Biochemist: The target is a bacterial lipocalin family protein: MSMIQTIVTSLFHGHSVKTDPMPDFNLERYLGEWHEIARLENWFERGLSRVLARYDRREDGSISVVNSGYDVRTGERKEARARAVAGDAPNHLKVYFVPLVYGRYEVAFLDENYTRSVVSGGSLNYLWLLARSPQLKDDELQPMLHCAEKLGYDTSRLIYANVQASPDK

The starting minibinder is: MTDEQKKALFELMKPFAYARAGLKAYNKKYNDPNVKKAIRILKDIMKILFVPALGVEIDENDDD

Predicted complex (target, then binder):
């Protein structure tokens, strides 16, 4: 494999990101609705705004995942459903949109009131900043950005599609 | 790879995933060794085609 092919392969697969366990993470408190404040652009959310995730406990113990958003070009509402189960740490989930194959969901930052969350998808290409409110003030956002930067993410690439982004708010 | 190619691969992944799940359901009742082999082969095909392209993981502990 040539050096150019190695560089291209690395860019498409991303580098692995591992988040620390949070022993006190309480999944029941984490459930409910989360607004996407920012994301790294990804192939399944490109062109969506007002992205919302909803997590509910199912009777079988798994987590129902309902993600929604609006196509910015047409205004059409899109919805995707998945099922999440526990991963290798209290703050880690495996999210299945189809059987066998899952996306990593790893909470890297969570404030004590469970109102702001930074989620890693396990590589440098997948990052979400979530909140219970559709907008955040700048001082509420800065700790989330610091967390992402410590993990190695390029926060200048973040897309603020759910809100009119204003870093000074 | 383009976002459109990735979306197309994701749509192709769905029938593979559900066909494999169906074979597993069938084999809970019939325990056919050829079906067991097919379940493993489908997992390997999905690993080749979809995992690197879509940034997803395979559940290695998913039973054949």
């Amino acid at each position: 494999m040539s050096m150019i092919q190695t560089i291209v392969t690395s860019l498409f697969h991303g580098h692995s990101v591992k988040t620390d366990p949070m022993p006190d993470f309480n999944l029941e408190r984490y459930l409910g609705e989360w607004h996407e404040i920012a994301r790294l652009e990804n192939w399944f959310e490109r062109g969506l705004s007002r992205v919302l995730a909803r997590y509910d406990r199912r009777e079988d113990g798994s987590i129902s995942v309902v993600n929604s958003g609006y196509d910015v070009r047409t205004g059409e509402r899109k919805e995707a459903r998945a099922r999440a189960v526990a991963g290798d740490a209290p703050n880690h989930l495996k999210v299945y949109f189809v059987p066998l194959v899952y996306g990593r969901y790893e909470v890297a930052f969570l404030d004590e009131n469970y109102t702001r969350s930074v989620v890693s998808g396990g590589s440098l290409n997948y990052l979400w900043l979530l909140a219970r409110s559709p907008q955040l003030k700048d001082d509420e956002l800065q700790p989330m950005l610091h967390c992402a930067e410590k993990l190695g993410y390029d926060t200048s690439r973040l897309i603020y599609a759910n809100v009119q982004a204003s870093p000074d708010k | 790879m383009t976002d459109e190619q990735k979306k197309a691969l994701f749509e192709l992944m769905k029938p593979f995933a559900y066909a494999r799940a169906g074979l597993k359901a069938y084999n809970k009742k019939y325990n056919d060794p050829n079906v067991k082999k097919a379940i493993r082969i489908l997992k390997d095909i999905m690993k080749i085609l979809f995992v690197p392209a879509l940034g997803v993981e395979i559940d290695e502990n998913d039973d054949d």

Structural biologist: All structures and binding effects here are computed predictions rather than laboratory measurements.

Biochemist: Binder loop residue Leu54 touches target Trp43, with a backbone hydrogen bond. Would Leu54 to Phe mature affinity?

Structural biologist: No, predicted affinity stays flat. Phe still touches Trp43 but loses the hydrogen bond. The template, meaning the best design so far, stays unchanged.

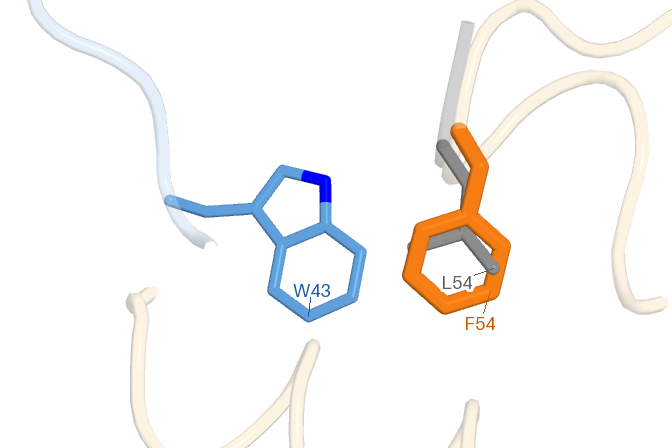
Leu54 to Phe beside target Trp43, with the old side chain gray, the new one orange and the target blue. Each close-up shows one of several predicted models, with close polar atoms joined by dashes; the text counts only contacts that most of the models share.

Biochemist: Val56 touches target Val101, while Asp59 hydrogen-bonds to target Tyr96 and the Leu100 backbone. Does Val56 to Thr with Asp59 to Met keep, gain or lose binding?

Structural biologist: It is predicted to lose binding. Thr retains its contact and Met the backbone bond, but the Tyr96 bond disappears. That may be the cost, though neither edit is isolated.

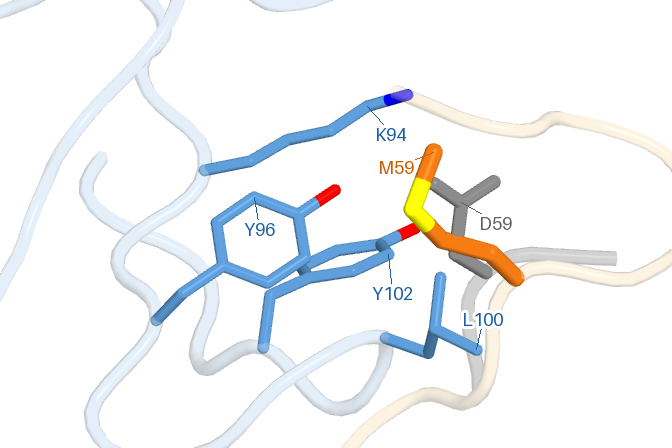
Asp59 to Met beside target Lys94, Tyr96, Leu100 and Tyr102.

Biochemist: Ala17, in the first helix, touches target Val98; loop residue Glu57 meets target Tyr102 and Arg104. Would Ala17 to Leu with Glu57 to Ile hurt?

Structural biologist: Yes, it is expected to hurt. Ile preserves those contacts and Leu adds target Val101, but binder Tyr18 and Ala21 leave target Pro99. Perhaps the bulkier Leu displaces the helix.

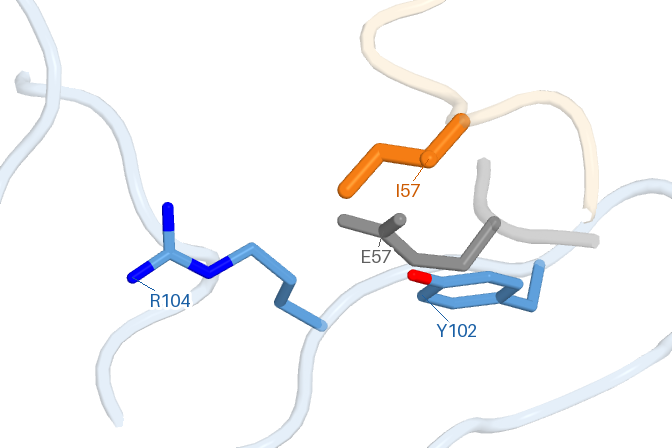
Glu57 to Ile beside target Tyr102 and Arg104.

Biochemist: In the first helix, Lys7 rests on target Trp43 and Arg20 on target Leu100. How would Lys7 to Gln with Arg20 to His change engagement?

Structural biologist: Modelled engagement is unchanged. Gln only grazes Trp43 and His still meets Leu100, suggesting neither positive charge is essential.

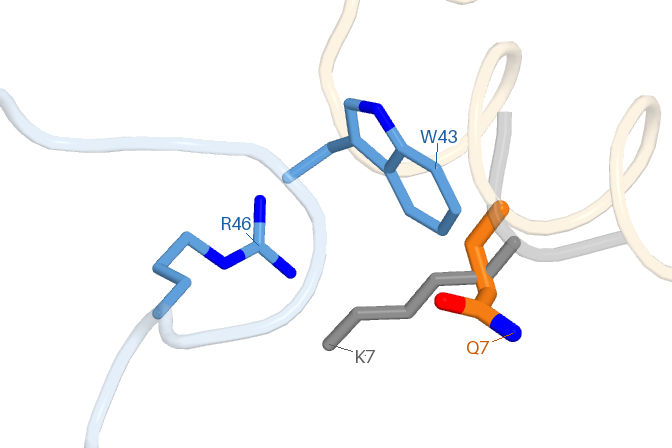
Lys7 to Gln beside target Trp43 and Arg46.

Biochemist: Phe10, on that helix, lies against target Trp43 and Phe97. Would Phe10 to Leu be an upgrade?

Structural biologist: No, a predicted downgrade. Leu reaches only Trp43, and probably fits this aromatic patch less well than a broad ring.

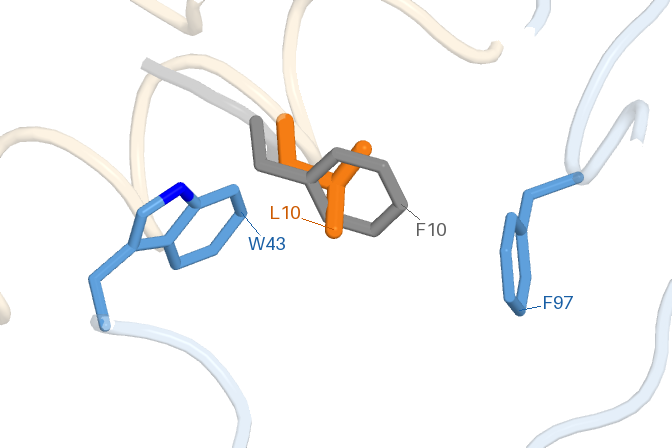
Phe10 to Leu beside target Trp43 and Phe97.

Biochemist: Would Ala17 to Asp, at the contact with target Val98, mature affinity?

Structural biologist: No, computed affinity stays level. Asp touches target Val98 and Pro99, while binder Tyr18 and Ala21 lose Pro99. Gains and losses may cancel.

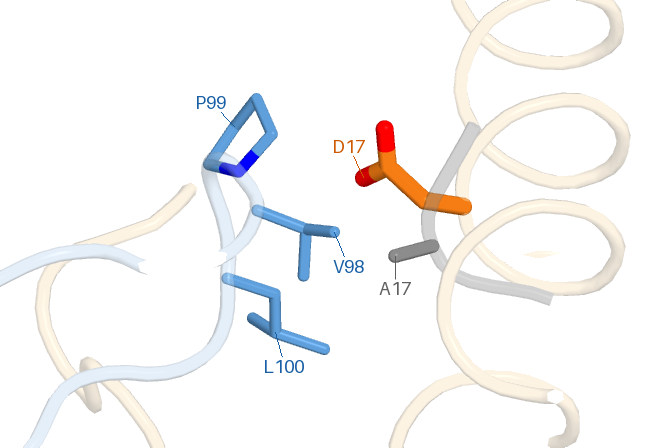
Ala17 to Asp beside target Val98, Pro99 and Leu100.

Biochemist: Glu57 pairs backbones with target Tyr102 and touches Arg104. Does Glu57 to Tyr keep, gain or lose binding?

Structural biologist: It is predicted to gain binding, and becomes the template. Tyr keeps those contacts, its ring plausibly offering both side chains a broader surface. Binder Asp59 also gains a salt bridge to target Lys94, although binder Phe10 leaves target Phe97.

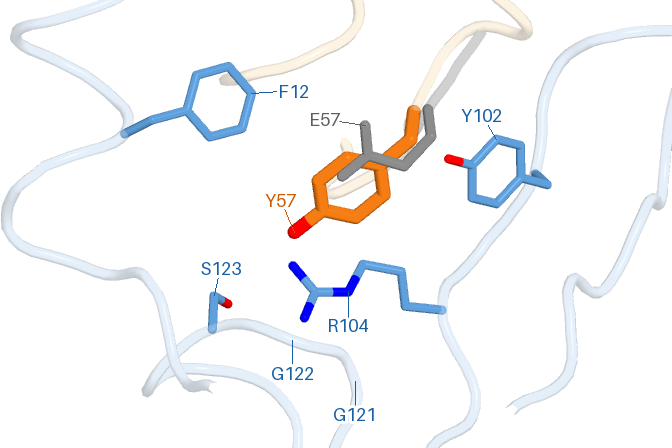
Glu57 to Tyr beside target Phe12, Tyr102 and Arg104.

Biochemist: Asp59 now engages target Lys94, Tyr96, Leu100 and Tyr102. Would Asp59 to Leu hurt?

Structural biologist: Yes, the modelled interaction suffers. Only the backbone bond to Leu100 survives. As with Met, a nonpolar side chain apparently cannot replace the carboxylate's polar bonds.

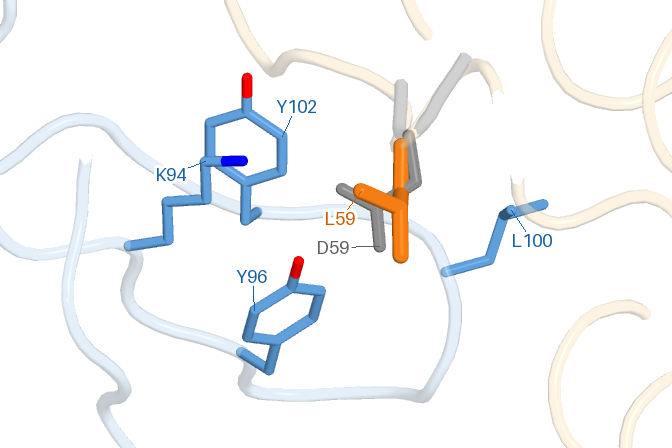
Asp59 to Leu beside target Lys94, Tyr96, Leu100 and Tyr102.

Biochemist: In this template, Phe10 touches only target Trp43. How would Phe10 to Leu change engagement here?

Structural biologist: It greatly weakens predicted engagement. Leu still meets Trp43, while a backbone hydrogen bond between binder Leu54 and target Tyr126 disappears. The ring seems important, though the contacts hardly explain so large a drop.

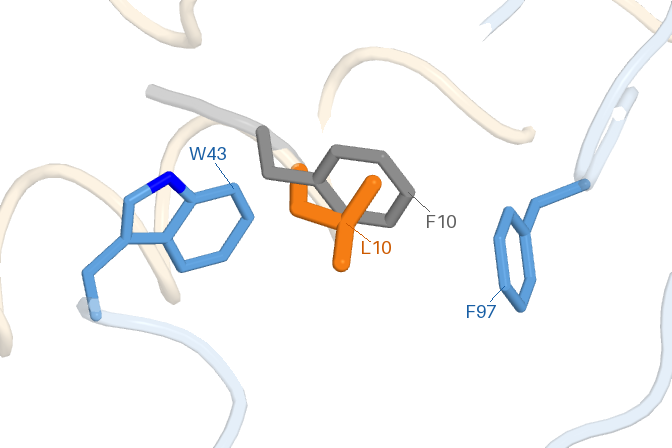
Phe10 to Leu beside target Trp43 and Phe97.

Biochemist: Val51, in the second helix, has no stable contact; Tyr57 lies against target Tyr102 and Arg104. Would Val51 to Ile with Tyr57 to Glu be an upgrade?

Structural biologist: No, a computed downgrade. Both positions keep their contact patterns. Losing the ring is the likelier cause, given its earlier benefit alone.

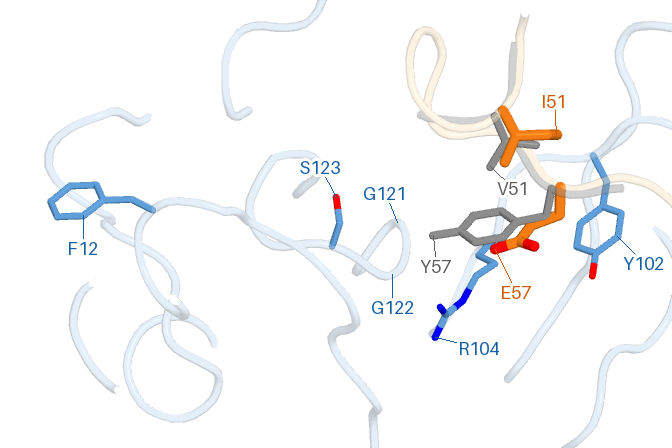
Tyr57 to Glu and Val51 to Ile, with target Phe12, Tyr102 and Arg104.

Biochemist: Lys24, in the first helix, touches target Leu100. Would Lys24 to Tyr mature affinity?

Structural biologist: No, predicted affinity stays flat. Tyr merely brushes Leu100 and binder Arg20 loses it, so these contacts look peripheral.

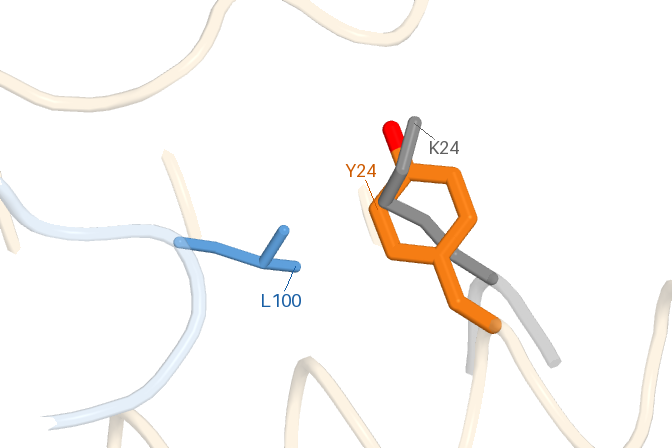
Lys24 to Tyr beside target Leu100.

Biochemist: Ala17 meets target Val98, while loop residue Asn61 has no lasting contact. Does Ala17 to Gly with Asn61 to Asp keep, gain or lose binding?

Structural biologist: This variant is expected to gain binding, and both edits enter the template. Gly skims the target and Asp stays free, while binder Phe10 gains target Phe97 and Val98, and binder Met13 also reaches Val98. Removing the methyl may let the helix settle closer, but either edit could be responsible.

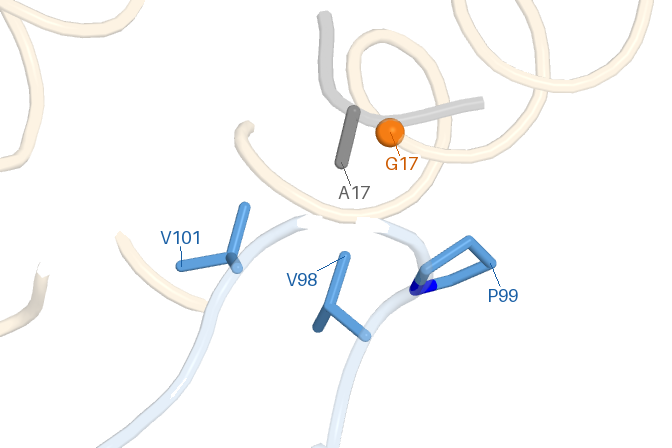
Ala17 to Gly beside target Val98, Pro99 and Val101.

Biochemist: Phe10 now touches target Trp43, Phe97 and Val98. Would Phe10 to Tyr hurt?

Structural biologist: No, the predicted interaction stays about the same. Tyr keeps those contacts, consistent with the ring being what matters. The template retains Phe.

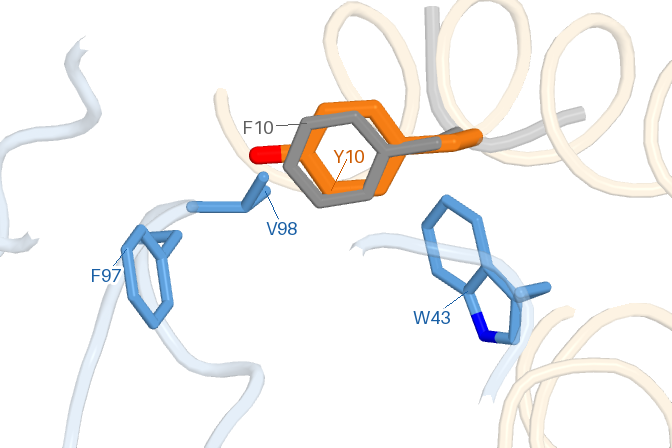
Phe10 to Tyr beside target Trp43, Phe97 and Val98.

Biochemist: Asp44, in the second helix, has no persistent target partner. How would Asp44 to Thr change engagement?

Structural biologist: It leaves modelled engagement unchanged, probably because Thr finds no partner either.

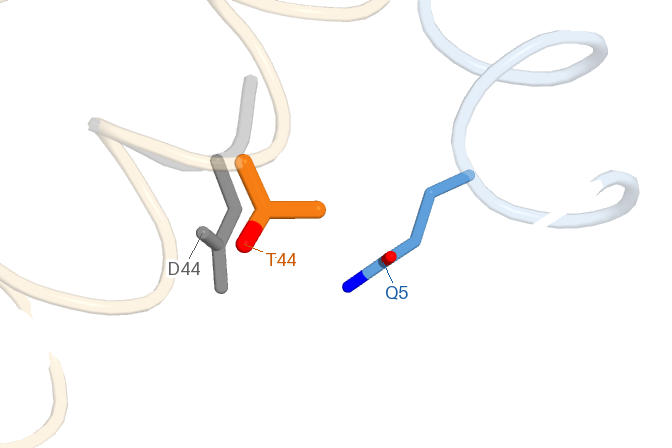
Asp44 to Thr, with target Gln5.

Biochemist: Leu54 still sits against target Trp43. Suppose someone makes the Leu54 to Phe edit in this template. Is that an upgrade?

Structural biologist: Yes, a predicted upgrade, and the new template. Phe touches Trp43 with a backbone bond to target Tyr126. Binder Tyr57 gains a hydrogen bond to target Arg104, though binder Asp59 loses its salt bridge. Since this edit is neutral in the starting design, its benefit probably depends on the intervening edits.

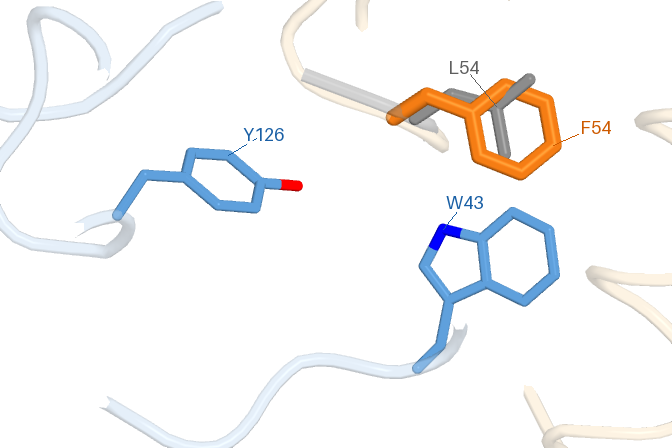
Leu54 to Phe beside target Trp43 and Tyr126.

Biochemist: Phe54 meets target Trp43, and Tyr57 meets target His13, Tyr102 and Arg104. Would Phe54 to Leu with Tyr57 to Glu mature affinity?

Structural biologist: No, it erodes predicted affinity. Leu keeps Phe's contacts, but Glu loses His13 and the Arg104 hydrogen bond. Binder Val51 and Val56 also leave His13, suggesting the rings help seat this stretch.

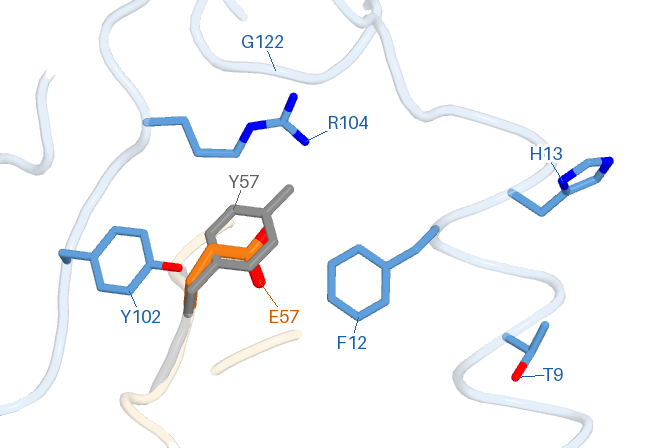
Tyr57 to Glu beside target His13, Tyr102 and Arg104.

Biochemist: Met13, in the first helix, lies against target Val98 and Val101. Does Met13 to Arg keep, gain or lose binding?

Structural biologist: A large loss is predicted. Arg keeps Val98 but loses Val101, and contacts elsewhere loosen. A charged group probably suits these nonpolar valines poorly.

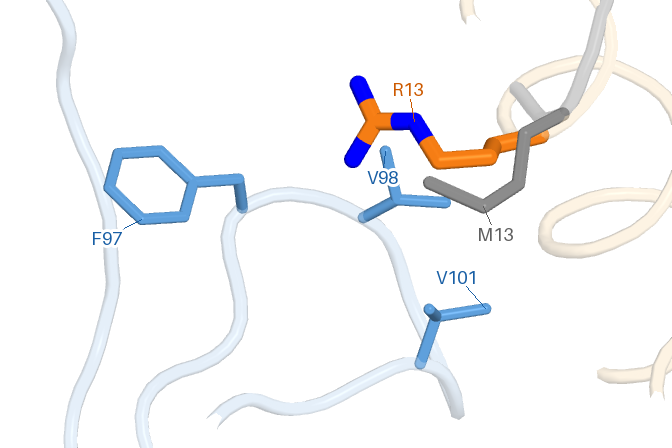
Met13 to Arg beside target Phe97, Val98 and Val101.

Biochemist: Gly17 skims target Val98 through Leu100, and Tyr18 rests on target Pro99. Would Gly17 to Glu with Tyr18 to Glu hurt?

Structural biologist: Yes, it is expected to hurt. Glu17 touches Val98 and Pro99 and hydrogen-bonds to the Leu100 backbone, but Glu18 disengages. Losing the ring against proline or crowding position 17 could each explain it.

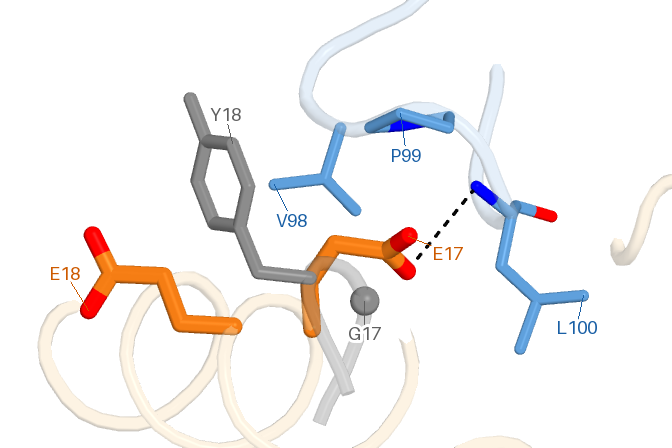
Gly17 to Glu and Tyr18 to Glu beside target Val98, Pro99 and Leu100.

Biochemist: Which design is best overall?

Structural biologist: The one carrying Ala17 to Gly, Leu54 to Phe, Glu57 to Tyr and Asn61 to Asp. It is predicted to bind far better than the start, with a confidently modelled interface: MTDEQKKALFELMKPFGYARAGLKAYNKKYNDPNVKKAIRILKDIMKILFVPAFGVYIDEDDDD

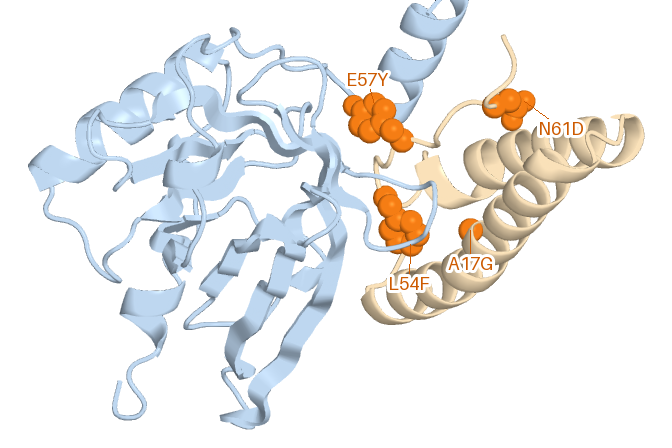
The final complex, with the target pale blue, the binder pale orange and side chains that differ from the start as orange spheres.

Biochemist: What does this target want from a binder?

Structural biologist: The predictions favor covering target Trp43 and the nonpolar loop from Phe97 to Tyr102. On the binder's first helix, that means Phe or Tyr at 10 and a nonpolar side chain such as Met at 13. Gly at 17 and Tyr at 18 may help, though neither is isolated, and Asp at 17 is tolerated.

In the binder's loop, they favor backbone pairing with target Leu100 and Tyr102, Tyr at 57 against target Tyr102 and Arg104, and Asp at 59 bonding to target Tyr96. Phe at 54 helps once the other edits are present. They argue against nonpolar replacements at 59 and a return to Glu at 57, and most strongly against Leu at 10 and Arg at 13.